# Mutating an antibody Fv against a putative pterin-4-alpha-carbinolamine dehydratase

The target, a bacterial putative pterin-4-alpha-carbinolamine dehydratase: MPETLNPQQFNDLDNWDVDEKGQKISRSFKFKDFKEAWAFMSKCADYAEKMDHHPEWSNVYNKVEVTLTTHDAGGLTQKDLHLAQAMNSFSG

The starting Fv: VH: EVQLVESGGGLVQPGGSLRLSCAASGFSVSEYAIHWVRQAPGKGLEWVASILDDVGVTYYADSVKGRFTISADTSKNTAYLQMNSLRAEDTAVYYCARPKTLTILGGGLAYWGQGTLVTVSS VL: DIQMTQSPSSLSASVGDRVTITCRASQSIGNHLAWYQQKPGKAPKLLIYSASTLQSGVPSRFSGSRSGTDFTLTISSLQPEDFATYYCQQSTIFGLTFGEGTKVEIK

A model of the two together, with the target as the first chain:
Amino acid sequence: MPETLNPQQFNDLDNWDVDEKGQKISRSFKFKDFKEAWAFMSKCADYAEKMDHHPEWSNVYNKVEVTLTTHDAGGLTQKDLHLAQAMNSFSG
Amino acid sequence: EVQLVESGGGLVQPGGSLRLSCAASGFSVSEYAIHWVRQAPGKGLEWVASILDDVGVTYYADSVKGRFTISADTSKNTAYLQMNSLRAEDTAVYYCARPKTLTILGGGLAYWGQGTLVTVSS
Amino acid sequence: DIQMTQSPSSLSASVGDRVTITCRASQSIGNHLAWYQQKPGKAPKLLIYSASTLQSGVPSRFSGSRSGTDFTLTISSLQPEDFATYYCQQSTIFGLTFGEGTKVEIK
Repeated sequence: MPETLNPQQFNDLDNWDVDEKGQKISRSFKFKDFKEAWAFMSKCADYAEKMDHHPEWSNVYNKVEVTLTTHDAGGLTQKDLHLAQAMNSFSG
Repeated sequence: EVQLVESGGGLVQPGGSLRLSCAASGFSVSEYAIHWVRQAPGKGLEWVASILDDVGVTYYADSVKGRFTISADTSKNTAYLQMNSLRAEDTAVYYCARPKTLTILGGGLAYWGQGTLVTVSS
Repeated sequence: DIQMTQSPSSLSASVGDRVTITCRASQSIGNHLAWYQQKPGKAPKLLIYSASTLQSGVPSRFSGSRSGTDFTLTISSLQPEDFATYYCQQSTIFGLTFGEGTKVEIK
């Protein structure tokens, strides 16, 4: 089981919010249209499966809301940081 | 103090195998990405492979895919590069390197070993 | 794959000159670009990361900048110890790519 990370270890992660308890990170993504939002989600889903680490997320038209946490660890781990980095890379 | 020390280089015939080691100190090999970067004589730097052990991902350059395997052993705090089916063009100094931060996409490779020479020759 | 086109391949300059080295990425890489200095027989040394952030212990005459997919390393006043080969390097979640290098020779 990966070790939990503190909020400061996410300081270099662009555009994600760490919750007050330091247990979750979240970001909203907005795209041109549904097609681009779905393409983003498809890339993210493939990568999440490769990592065996999956987001809590929702999609409405061109918007994707994402929350990351490691339930088994009771907080944030390097899996959350890495998947967040991958999602940032896929969005832009 | 963060340190990386490569070992295992040497002379090997084409088609042969060799395992390189990257012994780490001052951090756990599972926490940070470990990269292998090589440099052929008189040539530039070429990325070879990467591992982020805590996340469970590995990556390979197309030139080595299927022939090289990167791994880590946390109990020995060492990363490895298993090189099979070696070719003359694999002749290079092999460096292991670690980024400055946990962020794989940024931070640059702040820590490098001294390198170990692999020569593939008949 | 992302290609990094680095230019020039070599240059000669005098002590005190302003030196500019460029890298162009074949597609967007955000700010995920680093610059390295390498002297013969030595491992590369990180100079700049995240396109423009100076690594600790690196002299302030080194700077990095970005315009779109074009990245620039500038040495504001070249010193004798700056004779070296310089490399840019991008990172993605799929791997790393180095530019071909720029050899800087001091007259």

The site was mostly helical, taking in target Y47 to M51, the face from Q78 to F90, and part of the N-terminal segment. CDR-H2 sat against target Y47, M51, Q78 and H82, CDR-H3 reached L5, Q9, L81, H82 and Q85, and CDR-L3 covered Y47, A86 and F90.

Antibody residues are marked heavy or light and numbered sequentially along each chain. Each variant was built on and compared with the best design so far, called the reference. All structures and effects on binding were computed, not measured.

## Variant 1: heavy L52F

Heavy L52, in CDR-H2, rested against target Q78 and H82. With phenylalanine there, the complex was predicted to form about as readily, so the starting design remained the reference. The ring kept H82 but lost Q78, suggesting that the extra bulk found no additional surface to cover.

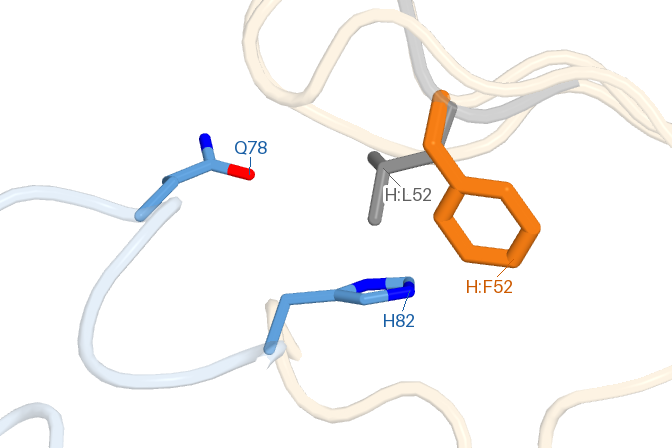
Heavy L52F beside target Q78 and H82, with the old side chain in gray, the new one in orange and target residues in blue. Here and below, any dashes link polar atoms that lie close in one sampled model; the text counts only contacts that most of the models share.

## Variant 2: heavy L105Y

Heavy L105, in CDR-H3, lay against target Q85. The tyrosine variant showed essentially unchanged predicted binding and was not kept. Tyrosine hydrogen-bonded to Q85, while light I93 traded its contact with target F90 for one with Q85. These exchanges may have cancelled out.

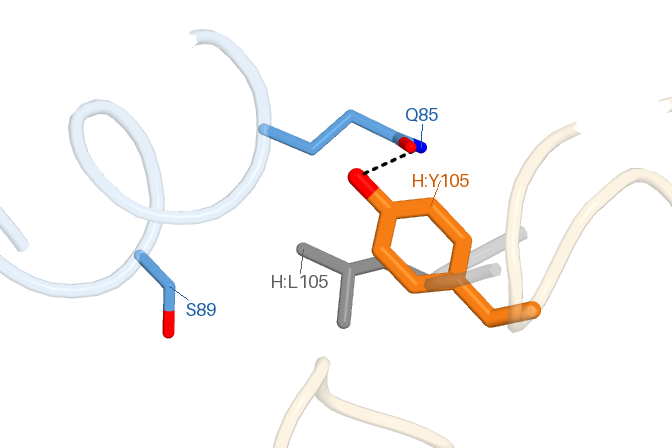
Heavy L105Y with target Q85 and S89.

## Variant 3: heavy T101D

Heavy T101, in CDR-H3, only grazed target D12. Changing it to aspartate seemed not to matter for modelled binding, and threonine stayed. The aspartate had no lasting target contact, which may be why its charge was tolerated. Elsewhere, heavy Y59 gained a hydrogen bond to target H82, and heavy L52 came off target Q78.

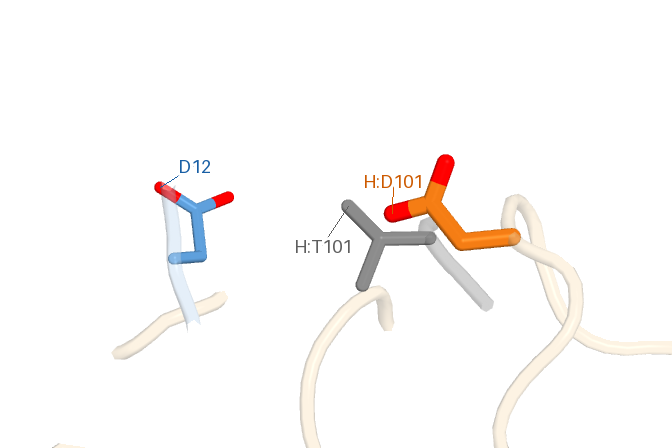
Heavy T101D with target D12.

## Variant 4: heavy T101S

The same threonine, at the edge of target D12, was changed to serine. Binding was predicted to be comparable, so the reference stood. Serine also just brushed D12. Together with the aspartate result, this suggested that the side chain contributed little to the interface.

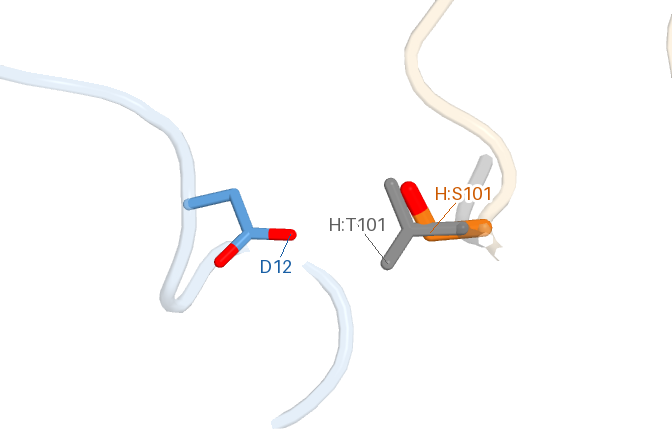
Heavy T101S with target D12.

## Variant 5: heavy E31L

Heavy E31, in CDR-H1, sat near target E3 and made a backbone hydrogen bond to target Q78. Predicted binding after E31L was far better than that of the reference, and this variant became the new reference.

Leucine kept the backbone bond and also packed against Q78, as heavy D54 now did too. The mutation probably relieved repulsion between two glutamates while adding nonpolar contact, although this variant could not separate the two effects.

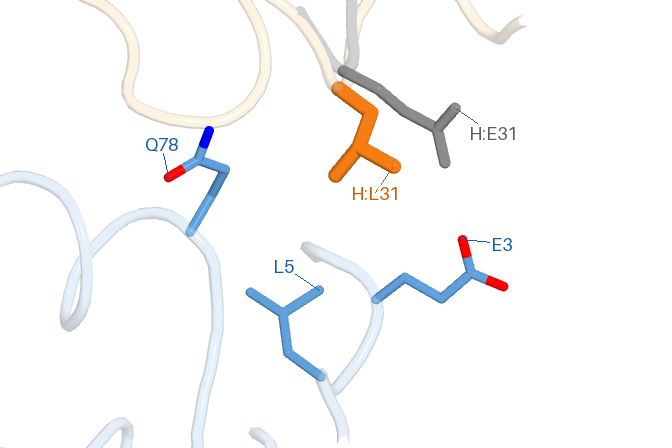
Heavy E31L with target E3, L5 and Q78.

## Variant 6: heavy D53P

Heavy D53, in CDR-H2, made no consistent contact with the target. With proline there, the complex was predicted to form far less readily, and the mutation was dropped.

Proline did not engage the target either, but heavy L52 lost target Q78, heavy Y59 lost target K50, and heavy I104 lost its backbone hydrogen bond to target Q85. Proline restricts the backbone, so an indirect effect through loop shape was possible, at least in this background.

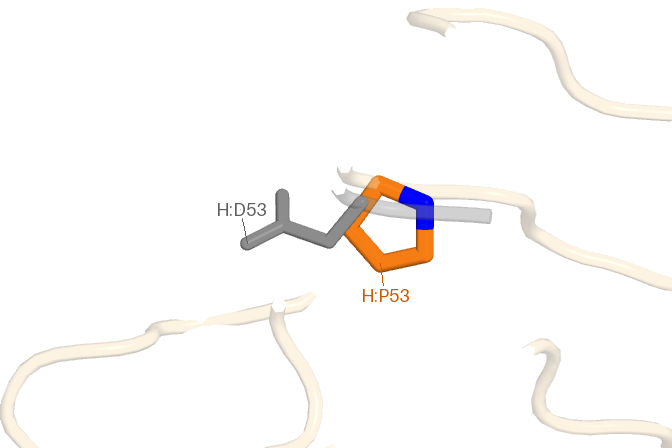
Heavy D53P, with no target residue near enough to draw.

## Variant 7: light F94Y

Light F94, in CDR-L3, packed against target Y47 and F90. The tyrosine variant showed about the same computed binding and was not carried forward. Both contacts survived, so the aromatic ring apparently did the same job with or without a hydroxyl.

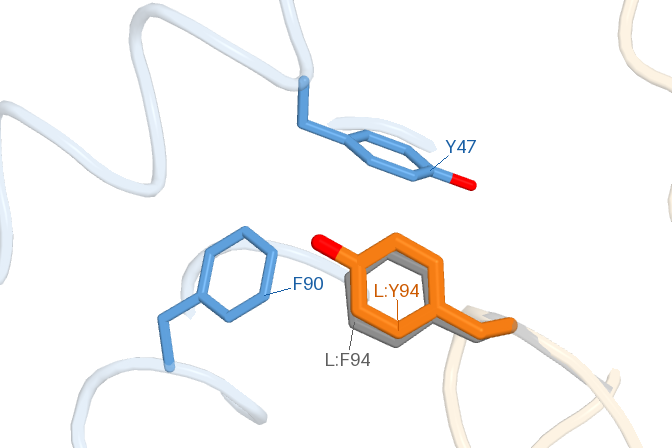
Light F94Y with target Y47 and F90.

## Variant 8: heavy L102Q

Heavy L102, in CDR-H3, touched target Q9 and L81, and its backbone hydrogen-bonded to target Q78. Glutamine seemed to hurt predicted binding badly, so leucine stayed.

The backbone bond remained, but the side-chain packing disappeared. Heavy L52 and D54 also lost target Q78, and heavy Y59 lost target K50. A polar amide is costly to remove from water and was probably a poor substitute for leucine on this partly nonpolar patch.

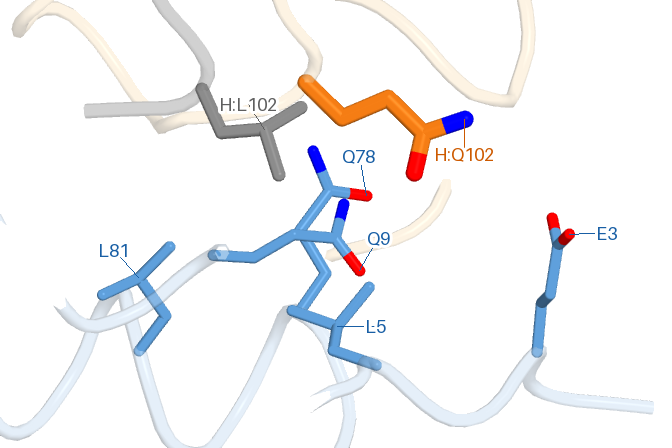
Heavy L102Q with target E3, L5, Q9, Q78 and L81.

## Variant 9: heavy T103Y

Heavy T103, in CDR-H3, rested on target L81 and Q85. With tyrosine in its place, binding was predicted to be better, making heavy E31L+T103Y the reference.

Tyrosine kept both contacts, extended to target D12 and L13, and hydrogen-bonded to the backbone of target Q9, D12 and L13. Heavy L102 picked up target L5, while heavy L105 eased off Q85. The likely advantage was reach: the ring could span two parts of the site and bring its hydroxyl to backbone groups too distant for threonine.

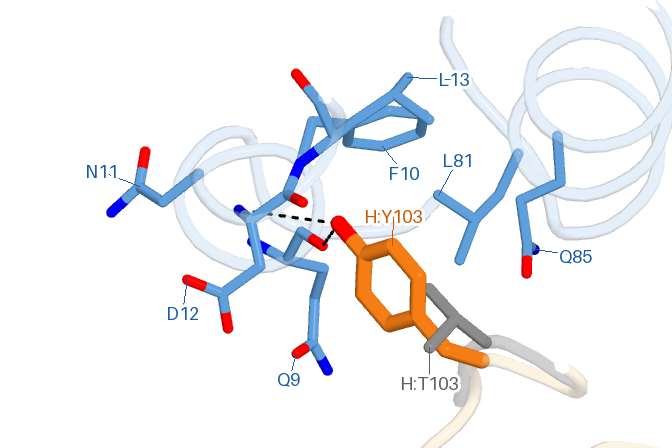
Heavy T103Y with target Q9 through L13, L81 and Q85.

## Variant 10: heavy L102Q

Heavy L102 now lay against target L5 and Q9, still with its backbone bond to target Q78. Modelled binding after L102Q was far worse than that of the reference, and the variant was discarded.

Glutamine hydrogen-bonded to Q9 but lost the packing and the Q78 bond. Heavy L52, D54 and V57 lost contact with target Q78, P2 and M51, respectively. Large penalties in both backgrounds suggested a need for nonpolar packing that a new hydrogen bond could not meet.

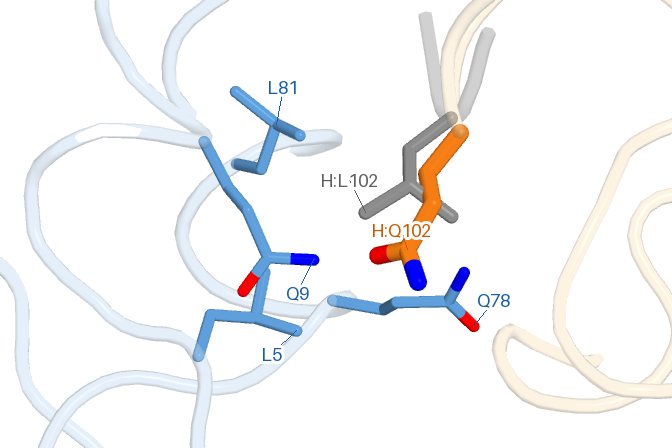
Heavy L102Q with target L5, Q9, Q78 and L81.

## Variant 11: light F94Y

Light F94 still sat against target Y47 and F90. With tyrosine there, the complex was expected to form about as readily, and phenylalanine stayed. The ring held both partners, light I93 gained a backbone hydrogen bond to Y47, and heavy D54 came off target Q78. Again, either aromatic residue appeared to serve.

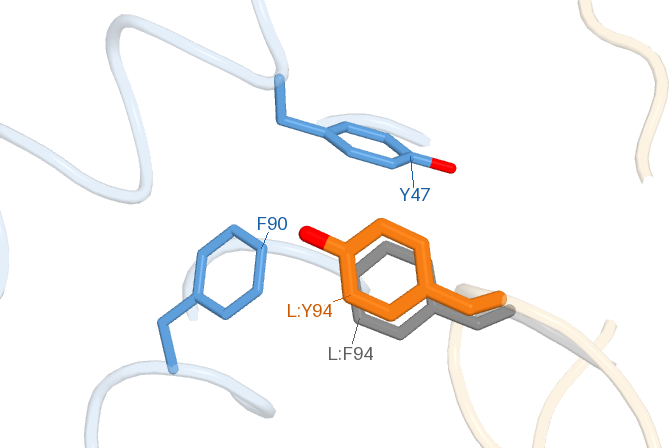
Light F94Y with target Y47 and F90.

## Variant 12: heavy T58D

Heavy T58, in CDR-H2, had only a marginal contact with target K50. The aspartate variant showed no clear change in predicted binding and was set aside. Aspartate stayed just as peripheral, and heavy D54 lost its packing on target Q78. The new negative charge presumably came too little into contact with the lysine to make a useful salt bridge.

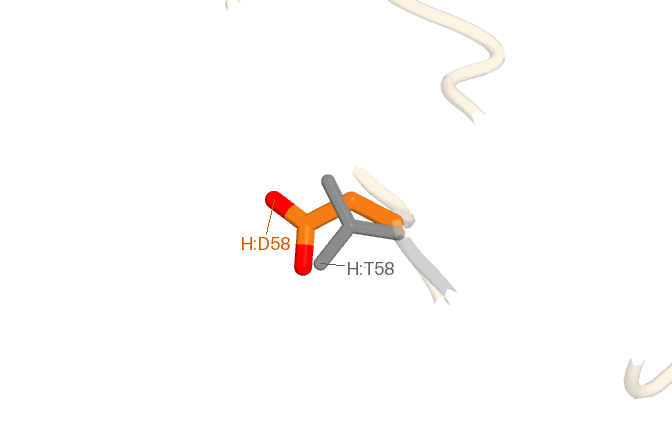
Heavy T58D, with no target residue near enough to draw.

## Variant 13: heavy D53P

Heavy D53 still had no stable partner on the target when proline was tried again. This time the mutation seemed not to matter for computed binding, and the reference stood.

Proline remained out of contact, and only the packing of heavy L52 on target Q78 was lost. Heavy Y103 may have made the interface more tolerant, since it alone distinguished the two backgrounds, but the contacts did not show how.

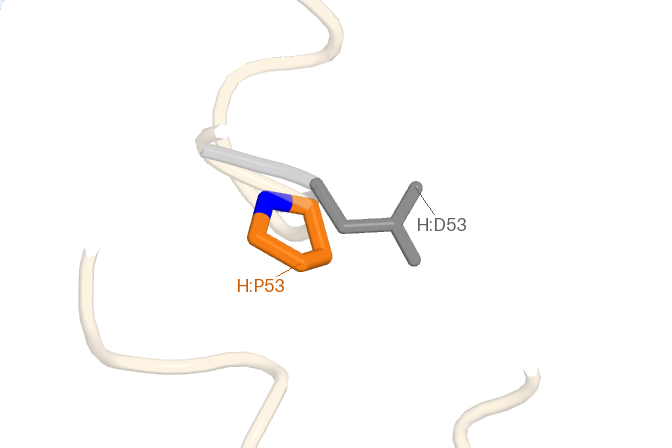
Heavy D53P, with no target residue close enough to show.

## Variant 14: heavy L52H

Heavy L52 packed against target Q78 and H82 in the reference. With histidine there, binding was predicted to be poorer, so leucine was retained.

Like phenylalanine earlier, histidine kept only H82, so losing Q78 was unlikely to be the whole explanation. Here heavy L102 also lost its contact with target Q9 and its backbone bond to Q78. The more polar ring may have fitted less well and disturbed CDR-H3, though the two rings were tried in different backgrounds.

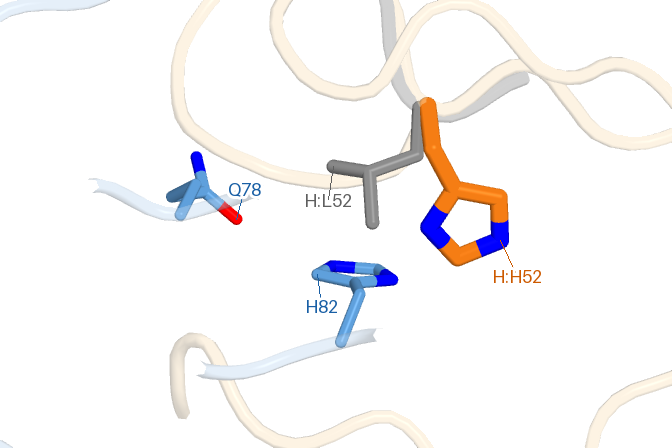
Heavy L52H with target Q78 and H82.

## Variant 15: heavy L105G

By now heavy L105 only skimmed target Q85. Predicted binding after L105G was far worse than that of the reference, and glycine was rejected.

Glycine also skimmed Q85, so direct contacts did not explain the drop. Farther away, heavy D54 lost target Q78, and heavy V57 lost target K50 and M51. Since tyrosine had been tolerated earlier, a sizeable side chain may have supported the shape of CDR-H3, whereas glycine may have left it too flexible.

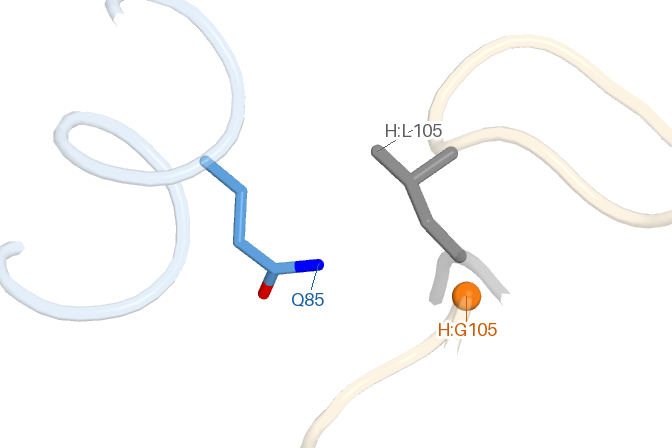
Heavy L105G with target Q85.

## Variant 16: heavy Y103S

Heavy Y103 lay against target D12, L13, L81 and Q85 and hydrogen-bonded to the backbone of target Q9, D12 and L13. The serine variant showed far poorer predicted binding, so tyrosine stayed.

Serine made only a hydrogen bond to Q85. Heavy I104 lost its backbone bond to that residue, and heavy Y59 exchanged packing on target Y47 for a hydrogen bond to target H82. Serine, threonine and tyrosine all carry a hydroxyl, so the length and surface of the ring probably set tyrosine apart.

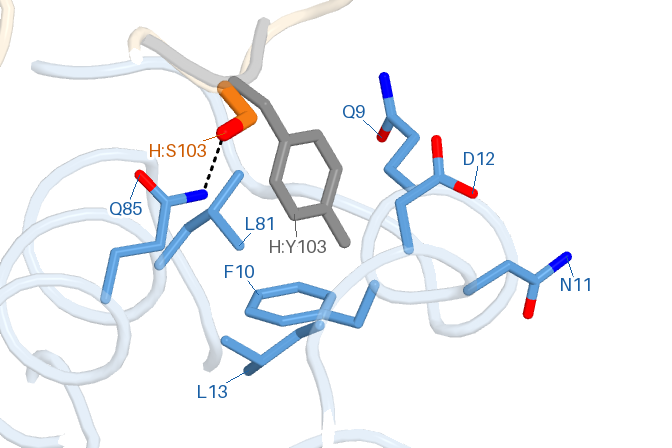
Heavy Y103S with target Q9 through L13, L81 and Q85.

## Variant 17: heavy I104H

Heavy I104, in CDR-H3, rested on target H82 and made a backbone hydrogen bond to target Q85. With histidine there, the complex was predicted to form far less readily, and isoleucine was kept.

Histidine hardly reached either residue. Heavy L52 also lost target Q78, and heavy V57 and Y59 lost target K50. A flat, polar ring probably could not reproduce the fit of the branched aliphatic side chain against H82.

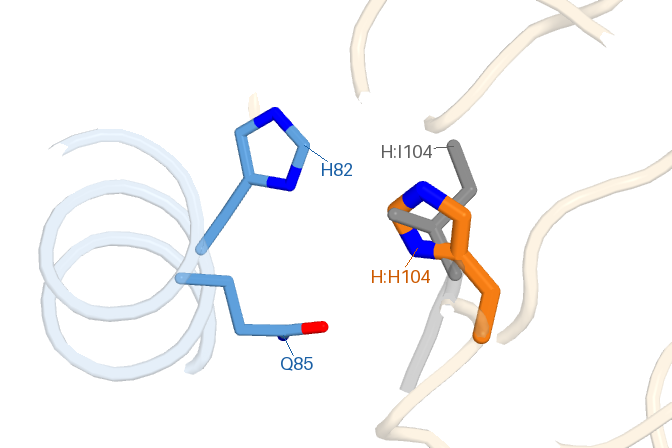
Heavy I104H with target H82 and Q85.

## The final design and what this target wants

The best design was heavy E31L+T103Y, with far better predicted binding than the start and a confidently modelled interface.

Its sequence: VH: EVQLVESGGGLVQPGGSLRLSCAASGFSVSLYAIHWVRQAPGKGLEWVASILDDVGVTYYADSVKGRFTISADTSKNTAYLQMNSLRAEDTAVYYCARPKTLYILGGGLAYWGQGTLVTVSS VL: DIQMTQSPSSLSASVGDRVTITCRASQSIGNHLAWYQQKPGKAPKLLIYSASTLQSGVPSRFSGSRSGTDFTLTISSLQPEDFATYYCQQSTIFGLTFGEGTKVEIK

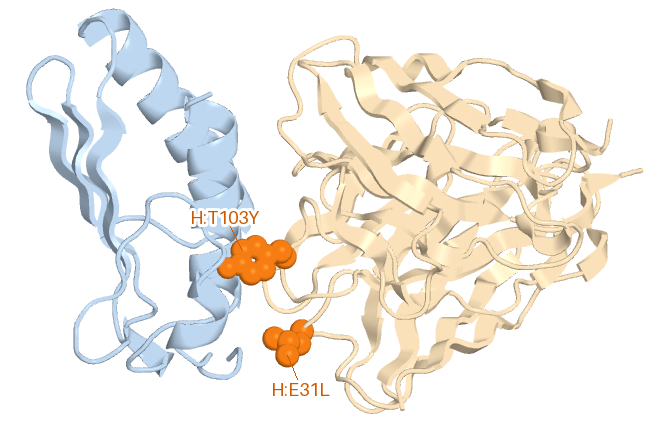
The final complex, with the target in pale blue, the Fv in pale orange and the side chains of heavy L31 and Y103 as orange spheres.

The predictions favored an interface centered on CDR-H3: leucine at heavy 102 against target L5 and Q9, tyrosine at heavy 103 bridging the target's N-terminal segment to L81 and Q85, and isoleucine at heavy 104 on target H82. Around target Q78, they favored uncharged, nonpolar side chains at heavy 31 and 52. Either phenylalanine or tyrosine at light 94 suited target Y47 and F90. Heavy D54, V55, V57 and Y59 and light I93 completed the interface but were never mutated.

The computed results argued against an acidic residue near target E3, polar replacements at heavy 52, 102 and 104, a small side chain at heavy 103, and glycine at heavy 105. Proline at heavy 53 was costly or neutral depending on the background, and the peripheral mutations at heavy 58 and 101 brought no predicted gain.